# Designing a nanobody against 5-formyltetrahydrofolate cyclo-ligase

The target is 5-formyltetrahydrofolate cyclo-ligase from Paenibacillus.

Target sequence: MKGIRDSLSPETRDRLSRQASDLAVECMKQYRFASMLIYLPFRSELDTWPIIQWAWSSGVQVIVPRSQRGSREMELYDLTPEASLAAGSYGIPEPDPKTAVKYGPGQVPEVIWVPGLAFDAYGGRLGYGGGYFDTLRSRLDGEAQAAGRQPRWIGIGFQEQVIPQVPMEIHDLRLDGLVTDQGWMKFETGTGEPYHGA

Starting nanobody, numbered sequentially along the chain: DVQLVESGGGLVQPGGSLRLSCAASESIFSITPMAWYRQGPGEQRELVAVIISNGNANYADSVKGRFTISRDNAKNMVYLLMSNLRPEDTAVYYCNRLNMDPWGQGTQVTVSS

Computed backbone of the complex, before any changes:
Amino acid sequence: MKGIRDSLSPETRDRLSRQASDLAVECMKQYRFASMLIYLPFRSELDTWPIIQWAWSSGVQVIVPRSQRGSREMELYDLTPEASLAAGSYGIPEPDPKTAVKYGPGQVPEVIWVPGLAFDAYGGRLGYGGGYFDTLRSRLDGEAQAAGRQPRWIGIGFQEQVIPQVPMEIHDLRLDGLVTDQGWMKFETGTGEPYHGA
Amino acid sequence: DVQLVESGGGLVQPGGSLRLSCAASESIFSITPMAWYRQGPGEQRELVAVIISNGNANYADSVKGRFTISRDNAKNMVYLLMSNLRPEDTAVYYCNRLNMDPWGQGTQVTVSS
Repeated sequence: MKGIRDSLSPETRDRLSRQASDLAVECMKQYRFASMLIYLPFRSELDTWPIIQWAWSSGVQVIVPRSQRGSREMELYDLTPEASLAAGSYGIPEPDPKTAVKYGPGQVPEVIWVPGLAFDAYGGRLGYGGGYFDTLRSRLDGEAQAAGRQPRWIGIGFQEQVIPQVPMEIHDLRLDGLVTDQGWMKFETGTGEPYHGA
Repeated sequence: DVQLVESGGGLVQPGGSLRLSCAASESIFSITPMAWYRQGPGEQRELVAVIISNGNANYADSVKGRFTISRDNAKNMVYLLMSNLRPEDTAVYYCNRLNMDPWGQGTQVTVSS
């Protein structure tokens, strides 16, 4: 799956990233999400910066994760246009911990944009093997219950990363939707609506 | 095609100045953070400066106060104004979208007494 992203030309990845980003922005507007958690892209990942820039210009709060070597827990930071970026572990950009505002307990993003190596049409996602987003889901479930509102967990990736079925275990994070360069879909989790305004 | 073309390097004496330029060919340049990295002989590539789309910039401690990153979104250009150069600034300088593929060829800066 990582090899599929690497096999796309840089021009193709950039074009498809723009298409996927436009669809993610449509999703944000349609649901009127006021906050999002989103990854900072690295190497051949889908470029999420167009979504981040749109969020800043629209007054949408941007939360970004910072992973740590040897831990499945991610620290969450509010990333503002004034924020400093620094080289993090493995040269990955991340908020500068000296100046960044930590996104504290008791707060829940309205939507979480989830990366992956592969996706399916049933909410399945193959992650990077560290369990980072699965661990985040467990943390946020408790905070979501206290806040009385559940975040949306929406995958974002290239259509070429969509496979017929991702092997899933019972505790794996299941997505509520998926955005690719070719479209945006909701996954049925029963009869509930995908999102309700507060 | 996404291309990053660095220029403006050269040989300069300590205390001198250089202005590096980076031409980017991608259509989303104006909304993407841009950065300068450098790599000295036998060293790993290090982040030197970052500028986000609104012009806010951050610098490595080793260059703060001496280097200025700027961008011209209309021309898809990023600049690094380097002043008061020191021998330890000798490196190949690269511009990039915060460690995303692909990388350009870089431009050599040599500070020699």

Every structure and binding outcome here is a computed prediction, and none comes from an experiment.

## Round 1: Met100Arg

Met100Arg, in the binder's CDR3, is predicted to be beneficial. Methionine packs against Pro41 and Arg43 in a target loop. Arginine keeps the Pro41 contact, adds packing against target Phe42 and Asp47, and forms hydrogen bonds to the backbone of Arg43 and Glu45.

Both side chains are long and flexible, but only arginine ends in a group that can donate hydrogen bonds to backbone carbonyls. This probably outweighs the accompanying loss of the salt bridge between binder Arg97 and target Asp47. The edited design becomes the parent sequence.

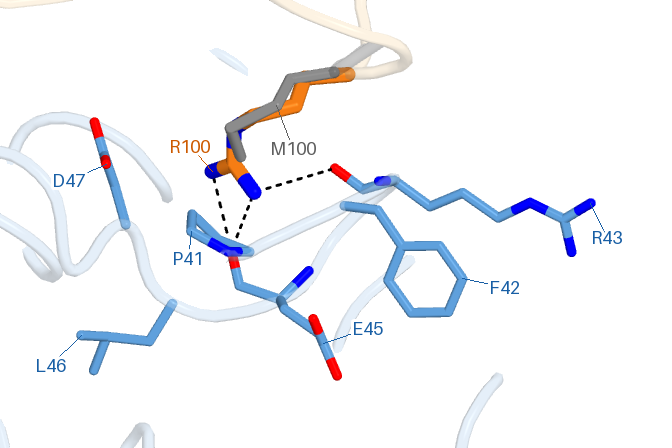
Met100Arg beside target Pro41, Arg43, Glu45 and Asp47, with the old side chain in gray, the new one in orange and target residues in blue. Throughout, dashed lines are the polar contacts of just the one model drawn; only those that persist from model to model count as bonds in the text.

## Round 2: Arg100Gly

Arg100Gly is predicted to be strongly deleterious. The model finds no reliable binding arrangement, so there are no new contacts to compare. Glycine has no side chain to supply arginine's packing and hydrogen bonds, and it may also loosen CDR3. Arg100 stays.

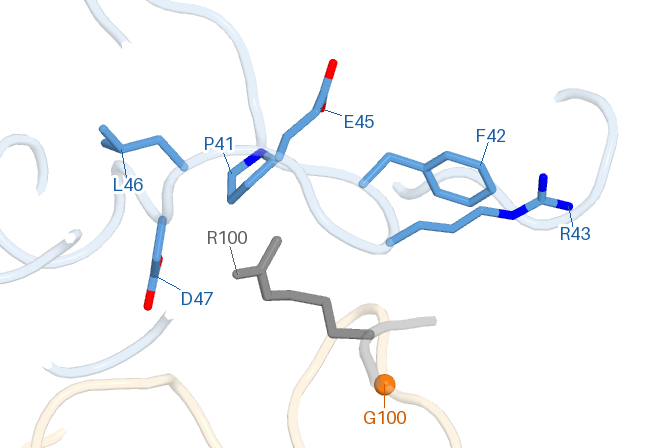
Arg100Gly with the target loop from Pro41 to Asp47.

## Round 3: Leu98Trp

Leu98Trp, also in CDR3, is predicted to be neutral. In the parent sequence, leucine packs against target Pro93. The larger tryptophan reaches Trp49 and Leu85 as well, while binder Ile31 loses contact with target Gln53. The site evidently has room for an aromatic ring, but extra packing brings no net gain here, and the edit is not kept.

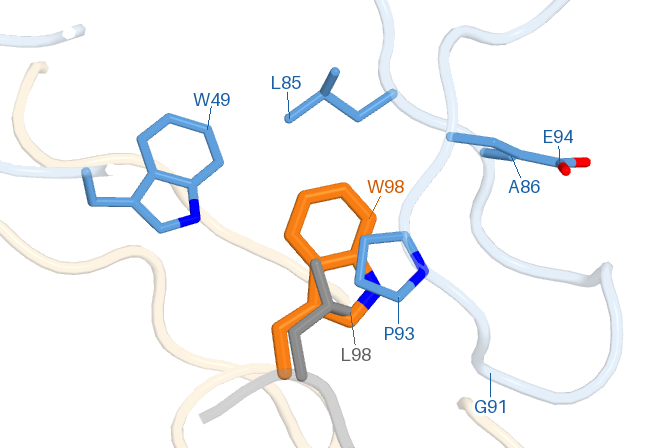
Leu98Trp among target Trp49, Leu85 and Pro93.

## Round 4: Leu98Tyr

Leu98Tyr outperforms the parent sequence in silico by a wide margin. Tyrosine retains leucine's contact with target Pro93, adds packing against Leu85, and forms hydrogen bonds to the backbone of Ala86 and Glu94.

Tryptophan reaches Leu85 too, without benefit, so the hydrogen bonds are the likelier source of the gain. A tyrosine hydroxyl can both donate and accept, which suits a site where nonpolar side chains lie beside available backbone groups. Tyr98 is carried forward.

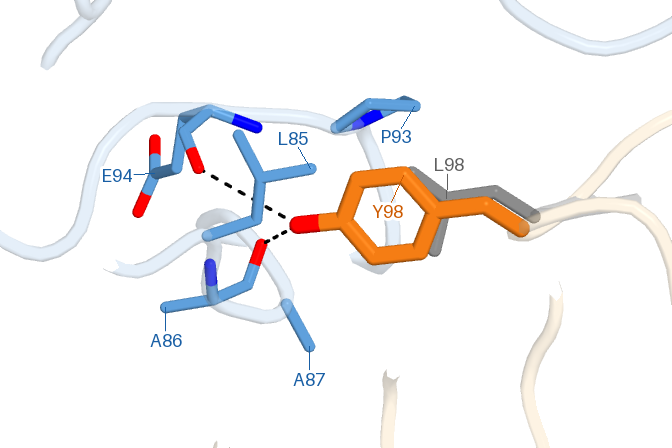
Leu98Tyr with target Leu85, Ala86, Pro93 and Glu94.

## Round 5: Asn58Tyr

Asn58Tyr, in CDR2, is predicted to be very harmful. The compact asparagine packs against target Ser84 and forms hydrogen bonds to the Leu85 backbone and to Asp96. With tyrosine, the complex can no longer be modelled with confidence. The long, rigid side chain probably cannot place its polar group where the amide sits. The parent sequence keeps Asn58.

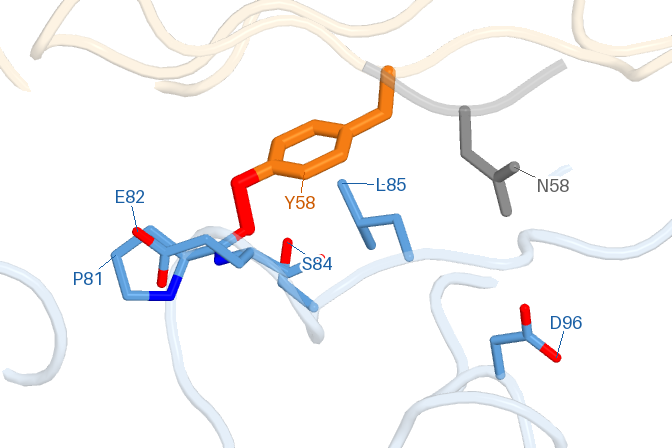
Asn58Tyr near target Ser84, Leu85 and Asp96.

## Round 6: Ser53Met

The CDR2 edit Ser53Met is predicted to be harmless, though it offers no advantage. Serine forms a hydrogen bond with Gln53 on a target helix. Methionine instead packs against that glutamine and the target's Trp49 and Trp56, while binder Val2 loses contact with target Pro10. The polar and nonpolar interactions appear to trade about evenly, and serine is retained.

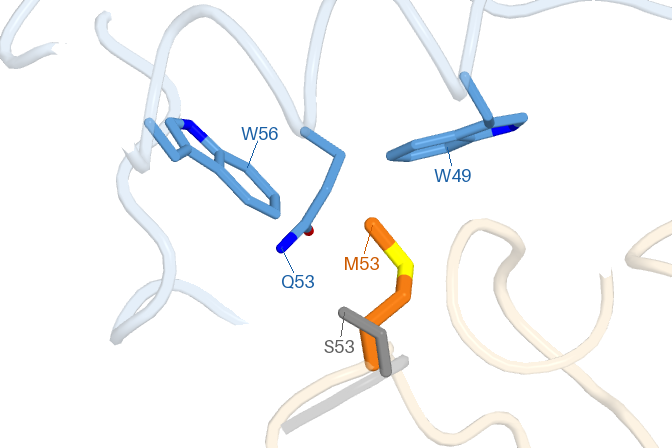
Ser53Met alongside target Trp49, Gln53 and Trp56.

## Round 7: Val50Tyr

With Val50Tyr in CDR2, the design underperforms severely in silico. Valine packs against target Leu85, whereas the tyrosine variant yields no dependable model of the complex. A small branched side chain suits close packing against leucine, and a large ring may crowd that spot. The edit is discarded.

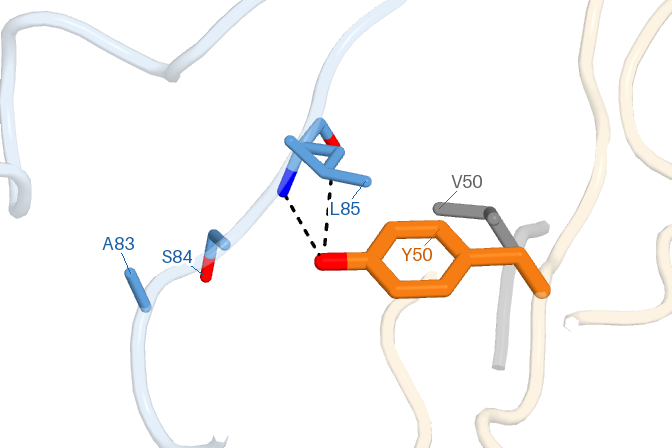
Val50Tyr next to target Ala83, Ser84 and Leu85.

## Round 8: Arg100Phe

Arg100Phe is predicted to be highly deleterious. How this variant would sit on the target remains uncertain. Phenylalanine offers bulk, but it cannot reproduce arginine's hydrogen bonds to the backbone of target Arg43 and Glu45.

Taken with methionine and glycine, the result suggests that this position needs flexible reach and does best when that reach ends in hydrogen bond donors. Arg100 remains in place.

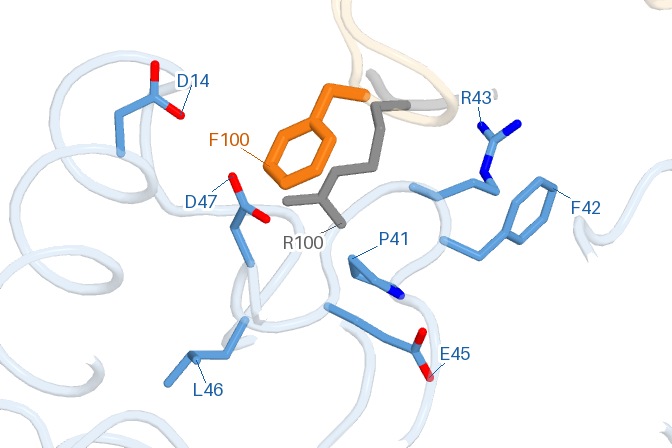
Arg100Phe with target Pro41, Phe42, Arg43, Glu45 and Asp47.

## Round 9: Asn99Tyr

Asn99Tyr, in CDR3, is predicted to be helpful. Asparagine packs against target Phe42 and forms a hydrogen bond to the Gly91 backbone. Tyrosine gives up that bond but packs against Phe42, Gly91, Ile92 and Pro93. The backbone-to-backbone hydrogen bond with target Arg43 survives, although binder Arg100 no longer touches Phe42.

A broad ring suits this largely nonpolar patch, and the wider packing plausibly more than repays what is lost. Tyr99 joins Tyr98 and Arg100 in the parent sequence.

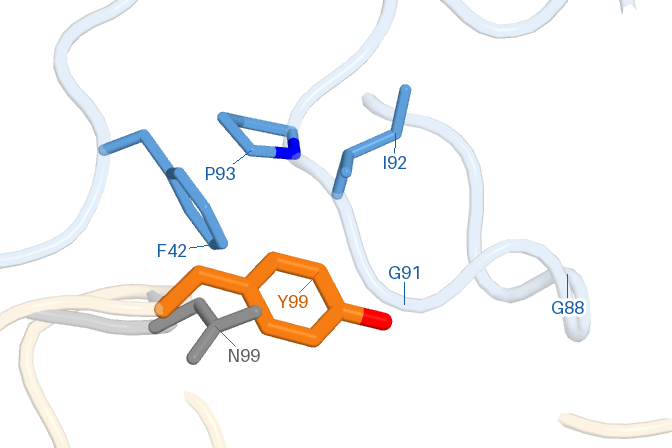
Asn99Tyr against target Phe42, Gly91, Ile92 and Pro93.

## Round 10: Asn58Tyr

Asn58Tyr, now made alongside Tyr99, greatly underperforms the parent sequence in silico. This time the contacts can be compared. Asparagine packs against target Ser84 and Ala87 and bonds to the Leu85 backbone and Asp96. Tyrosine loses those hydrogen bonds, bonds instead to the backbone of Pro81 and Ala83, and packs against Ala83, Ser84 and Leu85.

The changes spread further. Binder Tyr37 gains packing and a backbone hydrogen bond at target Gly91, and binder Tyr99 packs against target Arg43. However, binder Pro33 and Val50 lose target Leu85, and binder Ile31 loses target Gln53. The new contacts seem to come at the cost of the original fit, so Asn58 stays.

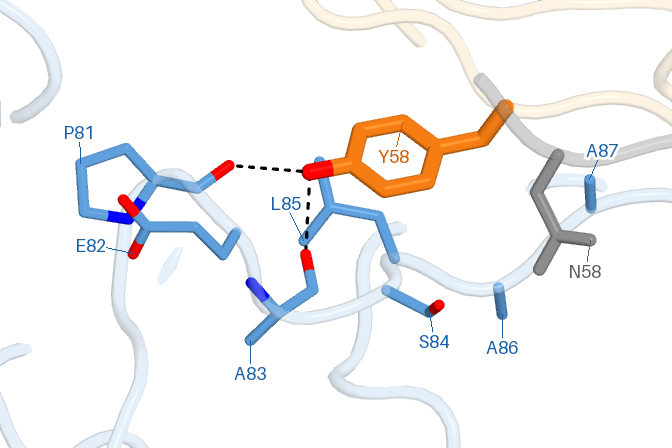
Asn58Tyr with the target loop from Pro81 to Ala87.

## Round 11: Pro33Leu

In CDR1, Pro33Leu is predicted to be severely harmful. Proline packs against target Trp49 and Leu85, and with leucine no trustworthy complex emerges. Both residues are nonpolar, so proline's compact shape or its restraint on the backbone is probably what matters. The edit is dropped.

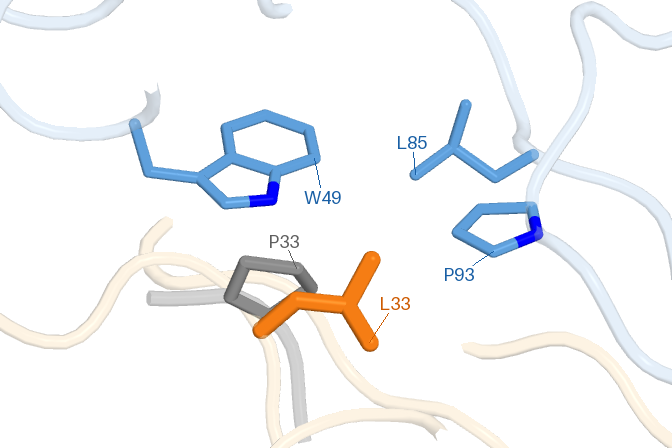
Pro33Leu near target Trp49, Leu85 and Pro93.

## Round 12: Asn58His

Asn58His is predicted to be strongly deleterious. Histidine packs only against target Ala83, losing asparagine's contacts with Ser84 and Ala87 and its hydrogen bonds to Leu85 and Asp96. Binder Lys64 is no longer near target Lys98, but any relief of charge repulsion fails to compensate. Polarity alone appears insufficient without the amide's geometry, and the parent sequence is unchanged.

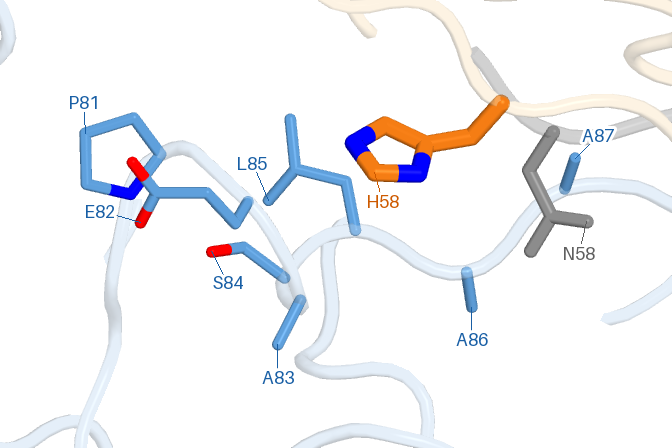
Asn58His beside target Ala83, Ser84, Leu85 and Ala87.

## Round 13: Asn58Val

Asn58Val underperforms heavily in silico, leaving no credible placement on the target. Valine is close to asparagine in size, but its side chain cannot form hydrogen bonds with the target's Leu85 backbone or Asp96. Excess bulk therefore cannot explain every failure at this position. The common thread seems to be the loss of precisely placed hydrogen bonds, and Asn58 is retained.

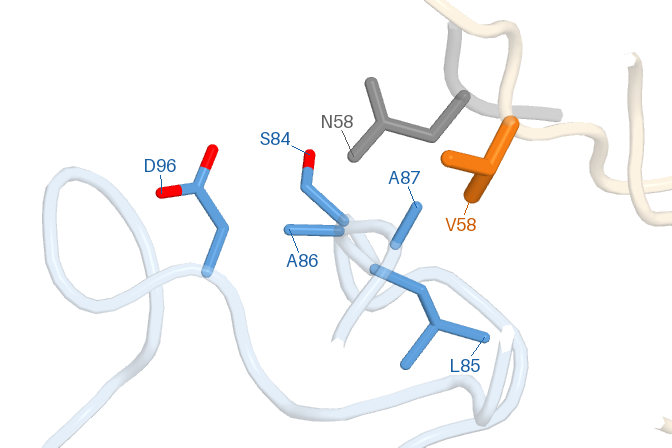
Asn58Val with target Ser84, Leu85, Ala87 and Asp96.

## Round 14: Ile31Val

Ile31Val, in CDR1, is predicted to be neutral. Both side chains pack against Pro50 and Gln53 on the target helix, suggesting that isoleucine's extra carbon contributes little. With nothing gained, the parent sequence keeps isoleucine.

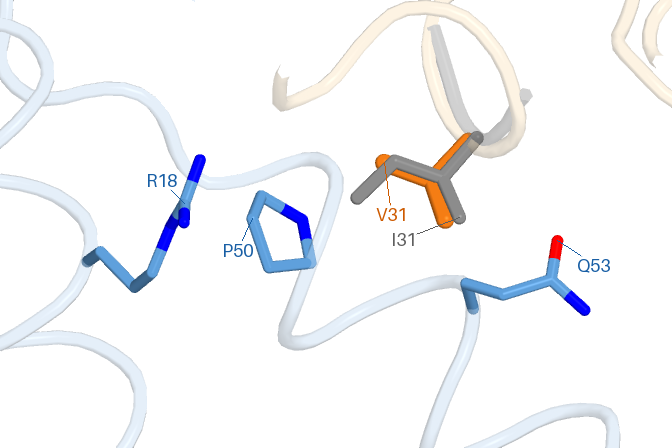
Ile31Val next to target Pro50 and Gln53.

## Round 15: Ile52Phe

The CDR2 edit Ile52Phe is predicted to be very harmful. Isoleucine packs against target Trp56 and Leu85. Phenylalanine keeps Leu85 but exchanges Trp56 for Trp49. Meanwhile, binder Pro33 and Val50 lose their contacts with Leu85, and binder Asn56 loses its hydrogen bond to the target's Glu82 backbone. The ring probably disturbs a closely fitted cluster, and the edit is not adopted.

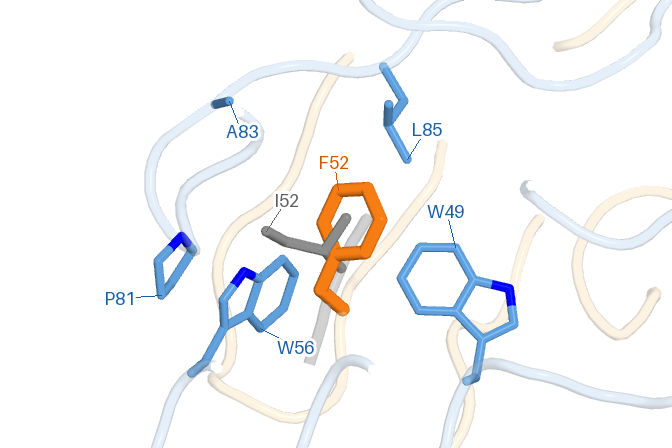
Ile52Phe among target Trp49, Trp56 and Leu85.

## The final design and what the target favors

The best design is Leu98Tyr/Asn99Tyr/Met100Arg, completed in round 9. It far outperforms the starting nanobody in silico, and its interface is modelled with confidence.

Final sequence: DVQLVESGGGLVQPGGSLRLSCAASESIFSITPMAWYRQGPGEQRELVAVIISNGNANYADSVKGRFTISRDNAKNMVYLLMSNLRPEDTAVYYCNRYYRDPWGQGTQVTVSS

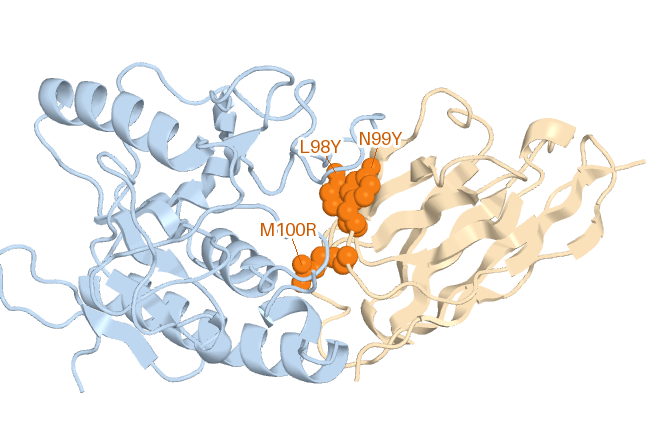
The final complex, with the target in pale blue, the binder in pale orange and the side chains that differ from the start as orange spheres.

The predictions favor a CDR3 that combines packing with hydrogen bonds to the target's loop backbones. Binder position 98 prefers tyrosine, which packs against target Leu85 and Pro93 while bonding to Ala86 and Glu94. Position 99 benefits from a tyrosine ring against target Phe42 and Gly91 through Pro93. Position 100 prefers arginine, long and flexible enough to bond to target Arg43 and Glu45. Glycine and phenylalanine are best avoided there.

In CDR1 and CDR2, the predictions favor preserving the close fit around target Leu85. Binder Pro33, Val50 and Ile52 supply compact nonpolar packing, and each larger replacement tried is predicted to be strongly deleterious. Binder position 58 calls for asparagine's amide, bonded to the target's Leu85 backbone and Asp96, rather than tyrosine, histidine or valine. Binder positions 31 and 53 appear more forgiving, accepting valine and methionine respectively without predicted gain or loss.